# Side-chain swaps in an antibody Fv against a DUF4158 domain

The binder covers a surface with two parts. Its heavy chain lies mainly against helices that mix hydrophobic and basic side chains, while its light chain meets strands and their neighboring loops. The target is a DUF4158 domain-containing protein from Nocardiopsaceae.

Target sequence: MPRVLYMQDRRTRETWPFLTLHDDGSLTTDDAQMVKAVPRLRAKLGYSDERVFEYWKTKGNAYVRYFEA

Starting Fv: VH: QVQLVQSGAEVKKPGSSVKVSCKASGGTSNDYDLSWVRQAPGQGLEWMGGIEVLPEITNYAQKFQGRVTITADESTSTAYMELSSLRSEDTAVYYCARDEPYYDDDGVYYDIPMAIWGQGTTVTVSS VL: QSALTQPASVSASPGQSITISCTGTSSDDNGYLIASWYQQHPGKAPKLLIFDNTKRPSGVSHRFSGSKSGNTASLTISGLQAEDEADYYCASGDRRNHWVFGTGTKVTVL

Here is the predicted structure of the unmutated complex.
Amino acid sequence: MPRVLYMQDRRTRETWPFLTLHDDGSLTTDDAQMVKAVPRLRAKLGYSDERVFEYWKTKGNAYVRYFEA
Amino acid sequence: QVQLVQSGAEVKKPGSSVKVSCKASGGTSNDYDLSWVRQAPGQGLEWMGGIEVLPEITNYAQKFQGRVTITADESTSTAYMELSSLRSEDTAVYYCARDEPYYDDDGVYYDIPMAIWGQGTTVTVSS
Amino acid sequence: QSALTQPASVSASPGQSITISCTGTSSDDNGYLIASWYQQHPGKAPKLLIFDNTKRPSGVSHRFSGSKSGNTASLTISGLQAEDEADYYCASGDRRNHWVFGTGTKVTVL
Repeated sequence: MPRVLYMQDRRTRETWPFLTLHDDGSLTTDDAQMVKAVPRLRAKLGYSDERVFEYWKTKGNAYVRYFEA
Repeated sequence: QVQLVQSGAEVKKPGSSVKVSCKASGGTSNDYDLSWVRQAPGQGLEWMGGIEVLPEITNYAQKFQGRVTITADESTSTAYMELSSLRSEDTAVYYCARDEPYYDDDGVYYDIPMAIWGQGTTVTVSS
Repeated sequence: QSALTQPASVSASPGQSITISCTGTSSDDNGYLIASWYQQHPGKAPKLLIFDNTKRPSGVSHRFSGSKSGNTASLTISGLQAEDEADYYCASGDRRNHWVFGTGTKVTVL
């Protein structure tokens, strides 16, 4: 089963699929900002696709929540 | 405690560019967000843009889109803001401001926006 | 890009309380504001007072409190002192890390 990290706007409660980690360990996204950021994290820091997924899982603030359903 | 020290004052001609630096000291993490904010003489604060340093995600206010470039060099703990095509109305004090993590008594995480500020850099644009 | 609206000035005598409003101007924030508040003395960098509408970082006096109601955030300064004479700004962000400052309020201690 693929794992999906969701992005929620905490003001509107709107929620979107943000990152998808597939069973083969590959990471996909339709988010235009993440299409660029994911390769940068991998190249710059040596992160695996799974580590990129887990990185964003911990990133949130007063305006945005990231969670796995 | 993180401290932010900015580069010195600049005097520039219209049409040129300026690059202001913001060096962090005392921090232990390169995973932070940083904003650039300016203040023209006698005016309010104006957010220009920011960077999420680790993923290198930049966001710019619409007014500055196309003229501002924000970068960071993690090896030196230094962020930069470059503003091009300078005009007299770009005369201002330019601040960097850094977010900080906060954990409450229950261990819940919050990101504190623009919690720590540099001293400001005066940029004067005159012919 | 919309500014957050604040009163231009507020004044009161020492020991009194004042409240500074910060109101969003459009449905872009869906009528719900999450604000931080900054104090700025002349010639100085801003200092954070309140974040997430109501939270006070350590080292900030309990005389400063924040609240919200719908699209309006408020900063209250109780027990007004001479050193509270400064400019005050609210700020709000969004899920894409875009920020806007309020128009600013000059507080005068009479």

Residues are numbered sequentially along each chain. All structures and binding outcomes here are computed, and none is measured. Each mutant is built on the running best and compared with it.

## CDR-H2 and CDR-L3

After heavy Glu56Asp and light Arg95His, the predicted interface is plausibly more stable. The shorter acid keeps the backbone hydrogen bond to target Arg40 and moves its salt bridge from target Lys44 to Arg40. Light His95 replaces a salt bridge to target Asp9 with a hydrogen bond, staying against Trp16 and Val64 but leaving Met7. Light Gly93 loses a backbone hydrogen bond to target Tyr63. Neither swap can be credited alone, and both are carried forward.

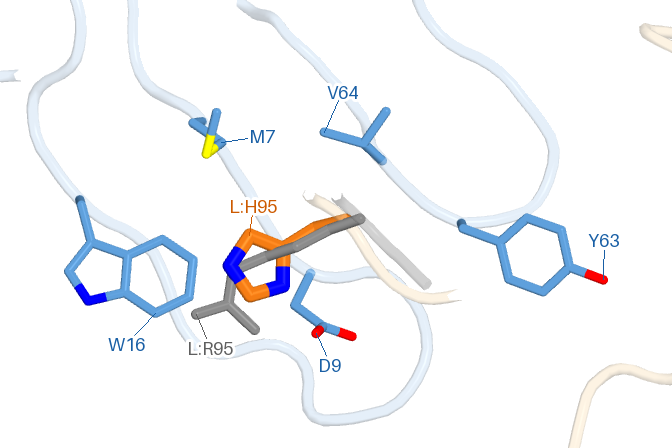
Light Arg95His is shown with target Met7, Asp9, Trp16, Tyr63 and Val64, with the old side chain gray, the new one orange and the target blue. Throughout, dashed lines are the polar contacts of just the one model drawn; the text counts only contacts that most of the models share.

With light Gly93Leu and Arg96Lys, the binder is predicted to hold the target far less firmly. Gly93 sits at the edge of target Arg11 and Tyr63, while Arg96 rests on target Met7, pairs with Asp31 and hydrogen-bonds to Gln33. The mutant cannot be placed reliably. Leucine may be too bulky, or lysine may fail to reproduce arginine's spread of hydrogen bonds.

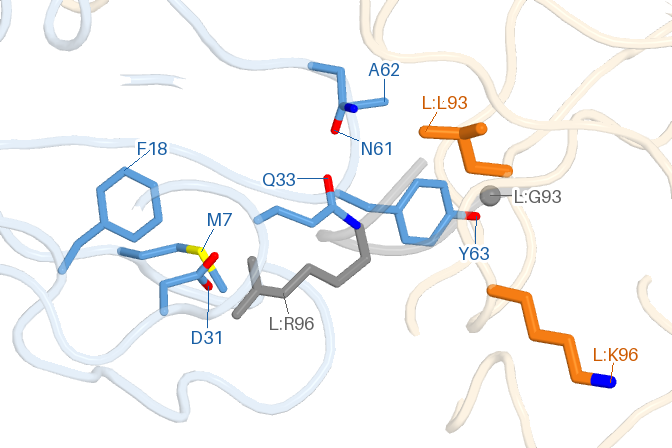
Light Gly93Leu and Arg96Lys are shown near target Met7, Asp31, Gln33 and Tyr63.

Heavy Leu54Tyr with light Asp94Glu ranks far below the running best in the prediction. Leu54 lies against target Leu45 and Tyr55 and makes a backbone hydrogen bond to Lys44, whereas Asp94 only grazes target Arg11 and Tyr63. No dependable complex emerges. A poor fit of tyrosine in the leucine's site is plausible, though the swaps are not separated.

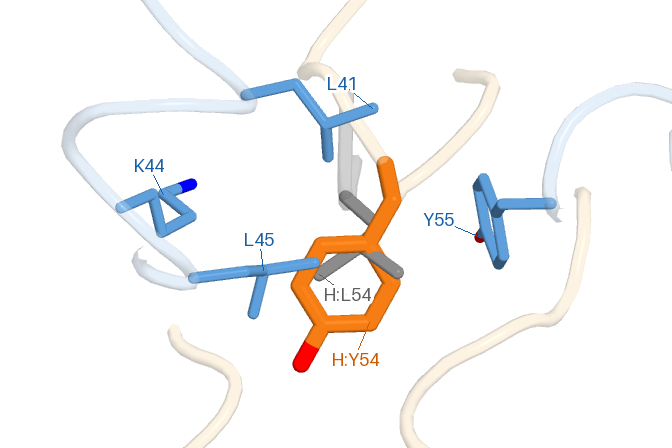
Heavy Leu54Tyr is shown with target Leu41, Lys44, Leu45 and Tyr55.

## The helical face

According to the prediction, the mutant with heavy Asp31Leu and Ile57Val binds far worse than the running best. Heavy Asp31 hydrogen-bonds to target Tyr55 and forms a salt bridge with Lys59, and leucine's side chain can do neither. Valine offers less surface than Ile57 to target Gln33, Ala37 and Trp56. The binding mode becomes uncertain, and either loss could be responsible.

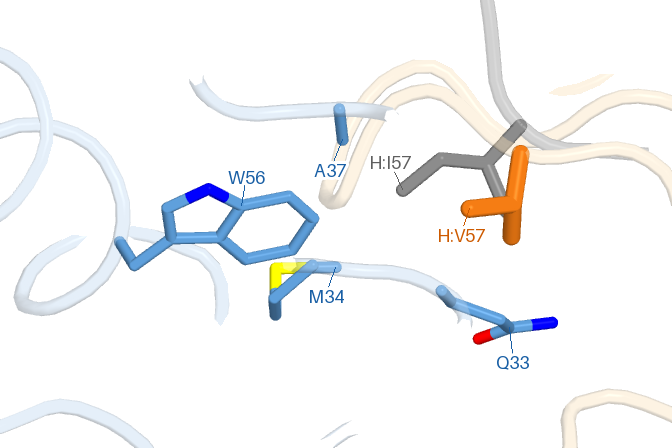
Heavy Ile57Val, laid onto the earlier design's pose, is shown with target Gln33, Met34, Ala37 and Trp56.

## CDR-L1, CDR-L3 and CDR-H3

The predicted effect of light Asn30Gly and Arg96Tyr is weaker binding. Position 30 stays marginal, near target Thr12, but Tyr96 keeps none of the arginine's contacts with target Met7, Asp31 and Gln33. Elsewhere, light Asp52 gains a salt bridge to target Arg10, light Gly93 regains its bond to target Tyr63, and light Ile34 leaves target Ala62. Losing the arginine is the likelier cause of the decline.

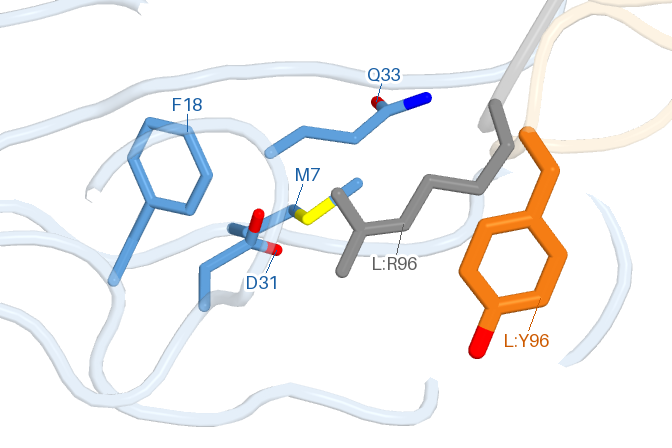
Light Arg96Tyr is shown with target Met7, Phe18, Asp31 and Gln33.

After heavy Tyr109Val, the modelled interface is plausibly as stable as before. This CDR-H3 tyrosine only brushes target Gly60, and valine makes no lasting contact, so the ring appears to contribute little. The swap is not kept.

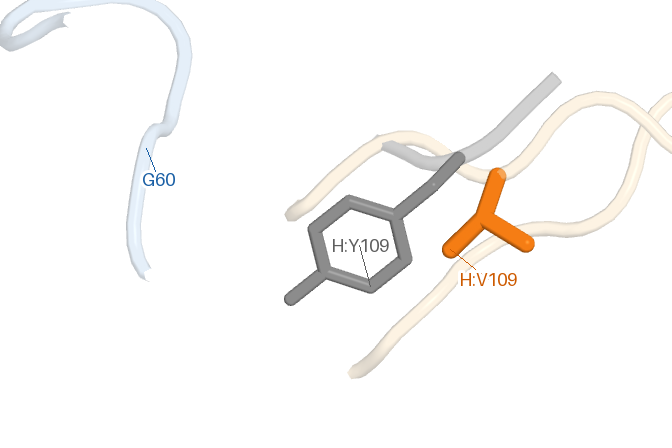
Heavy Tyr109Val is shown with target Gly60.

With light Arg96Gly, the binder is expected to hold the target far less firmly. Glycine removes the side chain that links target Met7, Asp31 and Gln33, may also loosen the loop, and leaves no reliable placement. This single swap isolates the position's importance. Together with the lysine and tyrosine mutants, it suggests a need for arginine's reach, charge and hydrogen bonding.

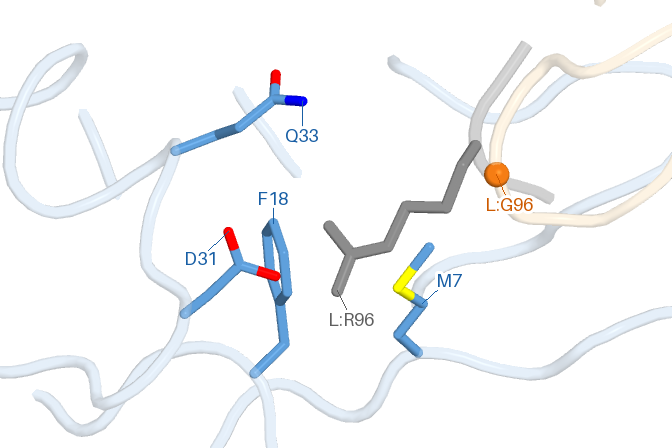
Light Arg96Gly is shown with target Met7, Phe18, Asp31 and Gln33.

## The tip of CDR-H2

Heavy Leu54Ile with Asp56Thr is computed to fall far below the running best. Isoleucine changes the shape offered to target Leu45 and Tyr55, and threonine removes the charge paired with target Arg40. Both branch close to the backbone, which could disturb the loop's hydrogen bonds to target Arg40 and Lys44. Without a trustworthy structure, the cause stays unresolved.

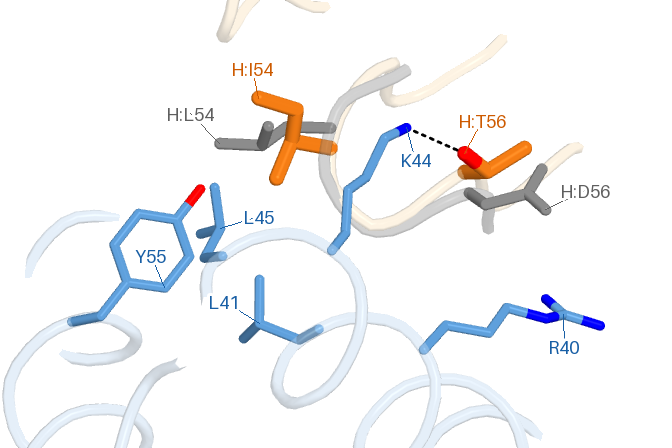
Heavy Leu54Ile and Asp56Thr are shown with target Arg40, Leu41, Lys44, Leu45 and Tyr55.

## Around target Arg11 and Tyr63

According to the prediction, the light Asp94His mutant binds worse than the running best. Where aspartate makes only glancing contact, histidine hydrogen-bonds to target Arg11 and forms a backbone hydrogen bond with Tyr63. Light Asp52 again pairs with target Arg10, and light Ile34 again leaves target Ala62. These mostly added contacts do not explain the decline, though removing an acid near arginines may be costly.

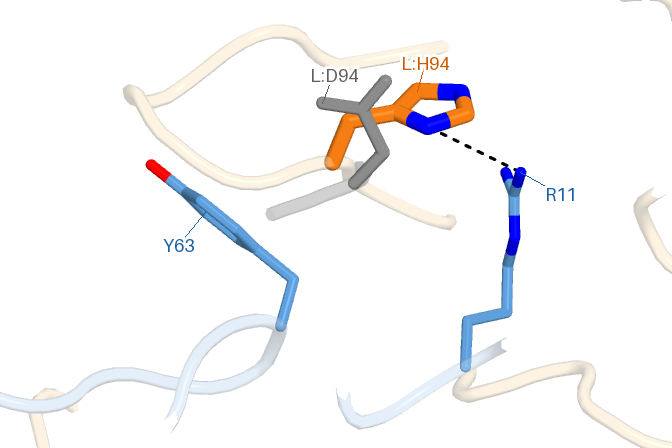
Light Asp94His is shown with target Arg11 and Tyr63.

The expected effect of light Tyr32Met is that binding gets neither stronger nor weaker. The CDR-L1 tyrosine leans on target Arg11, while methionine scarcely reaches it. The aromatic contact seems dispensable, and the running best is unchanged.

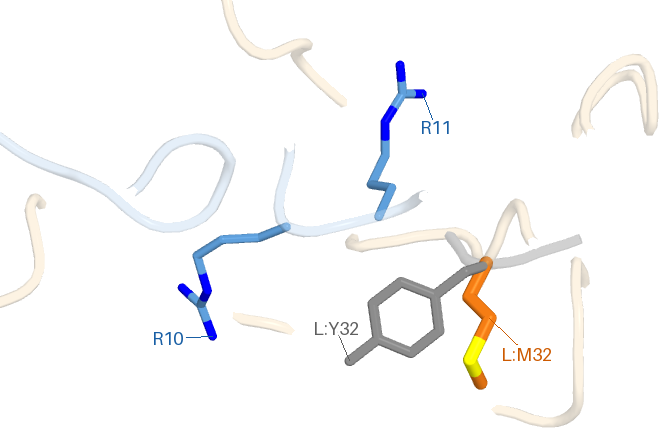
Light Tyr32Met is shown with target Arg10 and Arg11.

After light Gly93Ala, the computed interface is plausibly more stable. Glycine only skirts target Arg11 and Tyr63, whereas alanine settles against Tyr63. A methyl group probably fills a small gap, which would be consistent with the larger leucine not fitting. Ala93 is carried forward.

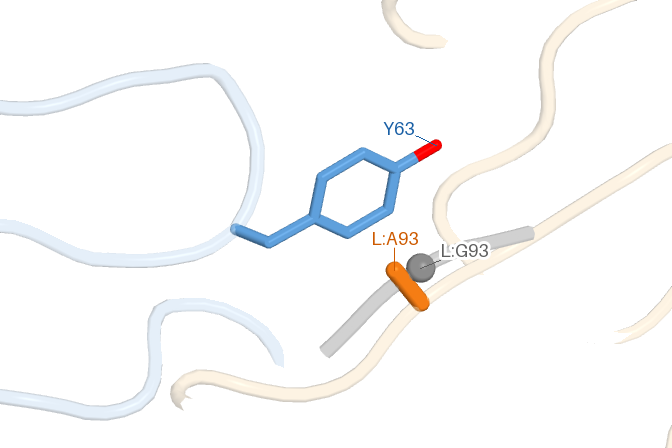
Light Gly93Ala is shown with target Tyr63.

With light Tyr32Glu, the binder is predicted to hold the target more firmly. In the running best, the tyrosine now only brushes target Arg11, and Glu32 replaces that contact with a hydrogen bond between the two backbones. Since neutral methionine brings no gain, negative charge may suit this arginine-rich loop, although Glu32 forms no modelled salt bridge. The swap is kept.

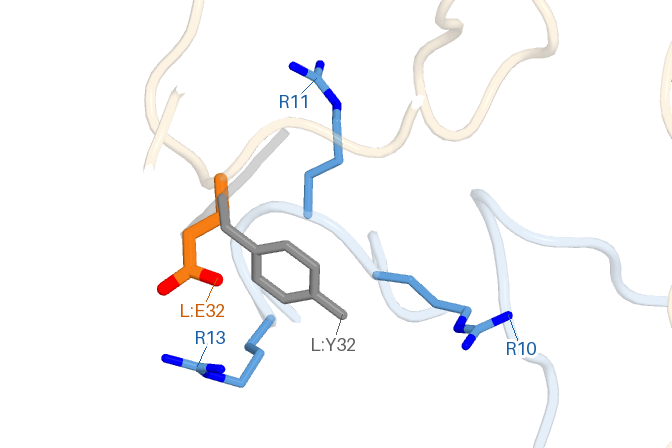
Light Tyr32Glu is shown with target Arg10, Arg11 and Arg13.

## Target Trp56 and the interface rim

Heavy Glu52Met ranks level with the running best in the prediction. Glutamate sits at the fringe of target Trp56, and methionine lies against its ring. The added hydrophobic contact yields no net benefit, and Glu52 stays.

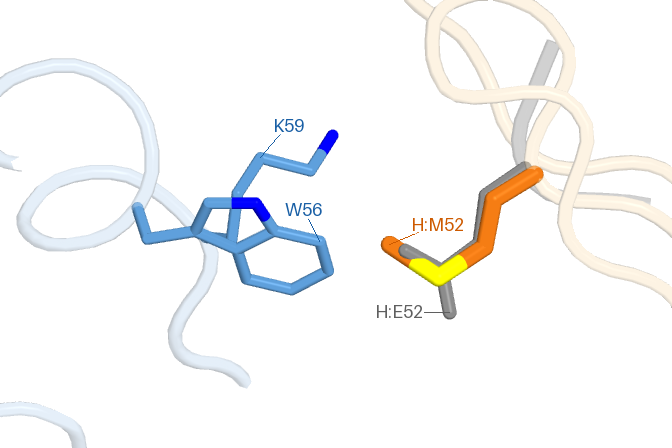
Heavy Glu52Met is shown with target Trp56 and Lys59.

According to the prediction, the mutant with heavy Pro101Asn and light Asn30Gly binds better than the running best. Position 101 in CDR-H3 has no persistent target contact before or after, and Gly30 gives up a faint one with target Thr12. Heavy Asp111, however, now meets target Asn61. An indirect change in loop shape is possible, but neither swap can be credited alone. Both are carried forward.

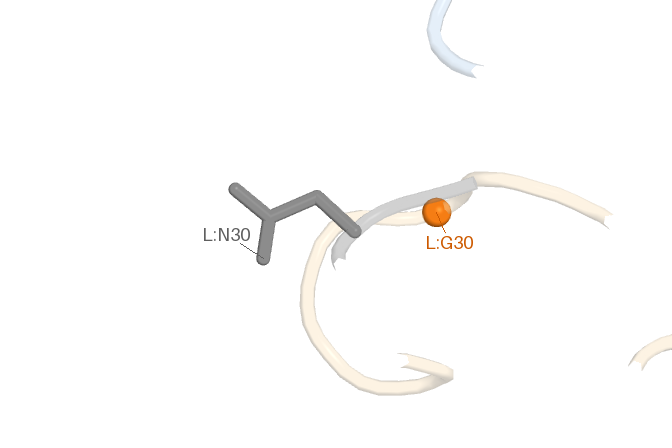
Light Asn30Gly is shown with the old binder laid onto the new pose and no target residue close enough to draw.

The predicted effect of heavy Pro55Ala is that binding stays about the same. Proline rests on target Trp56, while alanine instead contacts target Leu41 and makes a backbone hydrogen bond to Arg40. The exchange appears to balance out, and Pro55 is retained.

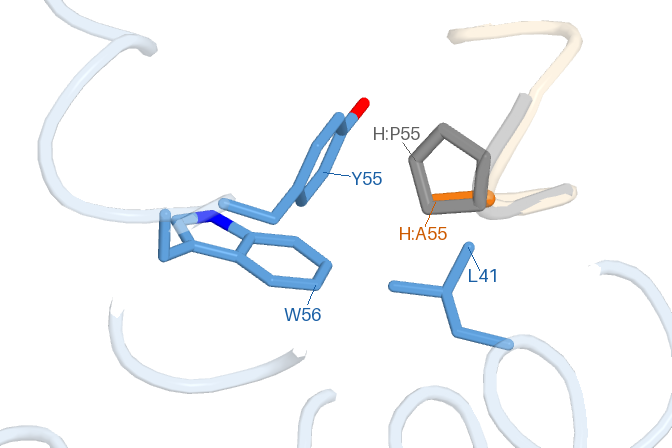
Heavy Pro55Ala is shown with target Leu41, Tyr55 and Trp56.

## The complete interface

The best design overall carries heavy Glu56Asp and Pro101Asn with light Asn30Gly, Tyr32Glu, Gly93Ala and Arg95His. It is predicted to bind far better than the starting Fv, with a confidently modelled interface.

Final Fv: VH: QVQLVQSGAEVKKPGSSVKVSCKASGGTSNDYDLSWVRQAPGQGLEWMGGIEVLPDITNYAQKFQGRVTITADESTSTAYMELSSLRSEDTAVYYCARDENYYDDDGVYYDIPMAIWGQGTTVTVSS VL: QSALTQPASVSASPGQSITISCTGTSSDDGGELIASWYQQHPGKAPKLLIFDNTKRPSGVSHRFSGSKSGNTASLTISGLQAEDEADYYCASADHRNHWVFGTGTKVTVL

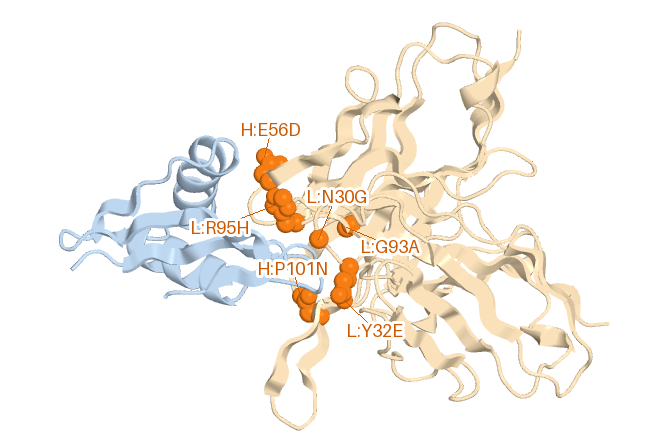
The whole final complex is shown with the target pale blue, the binder pale orange and the side chains that differ from the start as orange spheres.

On the target's helical face, the predictions favor aliphatic side chains flanked by acids. Heavy Leu54 covers target Leu45 and Tyr55, and heavy Ile57 covers target Ala37 and Trp56. Heavy Asp31 and Glu74 pair with target Lys59 and Lys44, respectively, while heavy Asp56 keeps its backbone hydrogen bond to target Arg40. Swaps at heavy 31, 54, 56 and 57 are tested only in pairs, so each position's individual requirement remains uncertain.

On the strands and loops, the predictions favor arginine at light 96, facing target Asp31, and a small methyl group at light 93, which joins light Ile34 and Trp99 around target Tyr63. They also favor acids at light 32 and 94 near target Arg11 and, more tentatively, histidine at light 95 over target Asp9, Trp16 and Val64. Heavy 52, 55 and 109 tolerate the swaps tried. The changes to avoid are replacing light Arg96, removing the acid at light 94 and, less certainly, reshaping heavy Leu54 or adding bulk at light 93.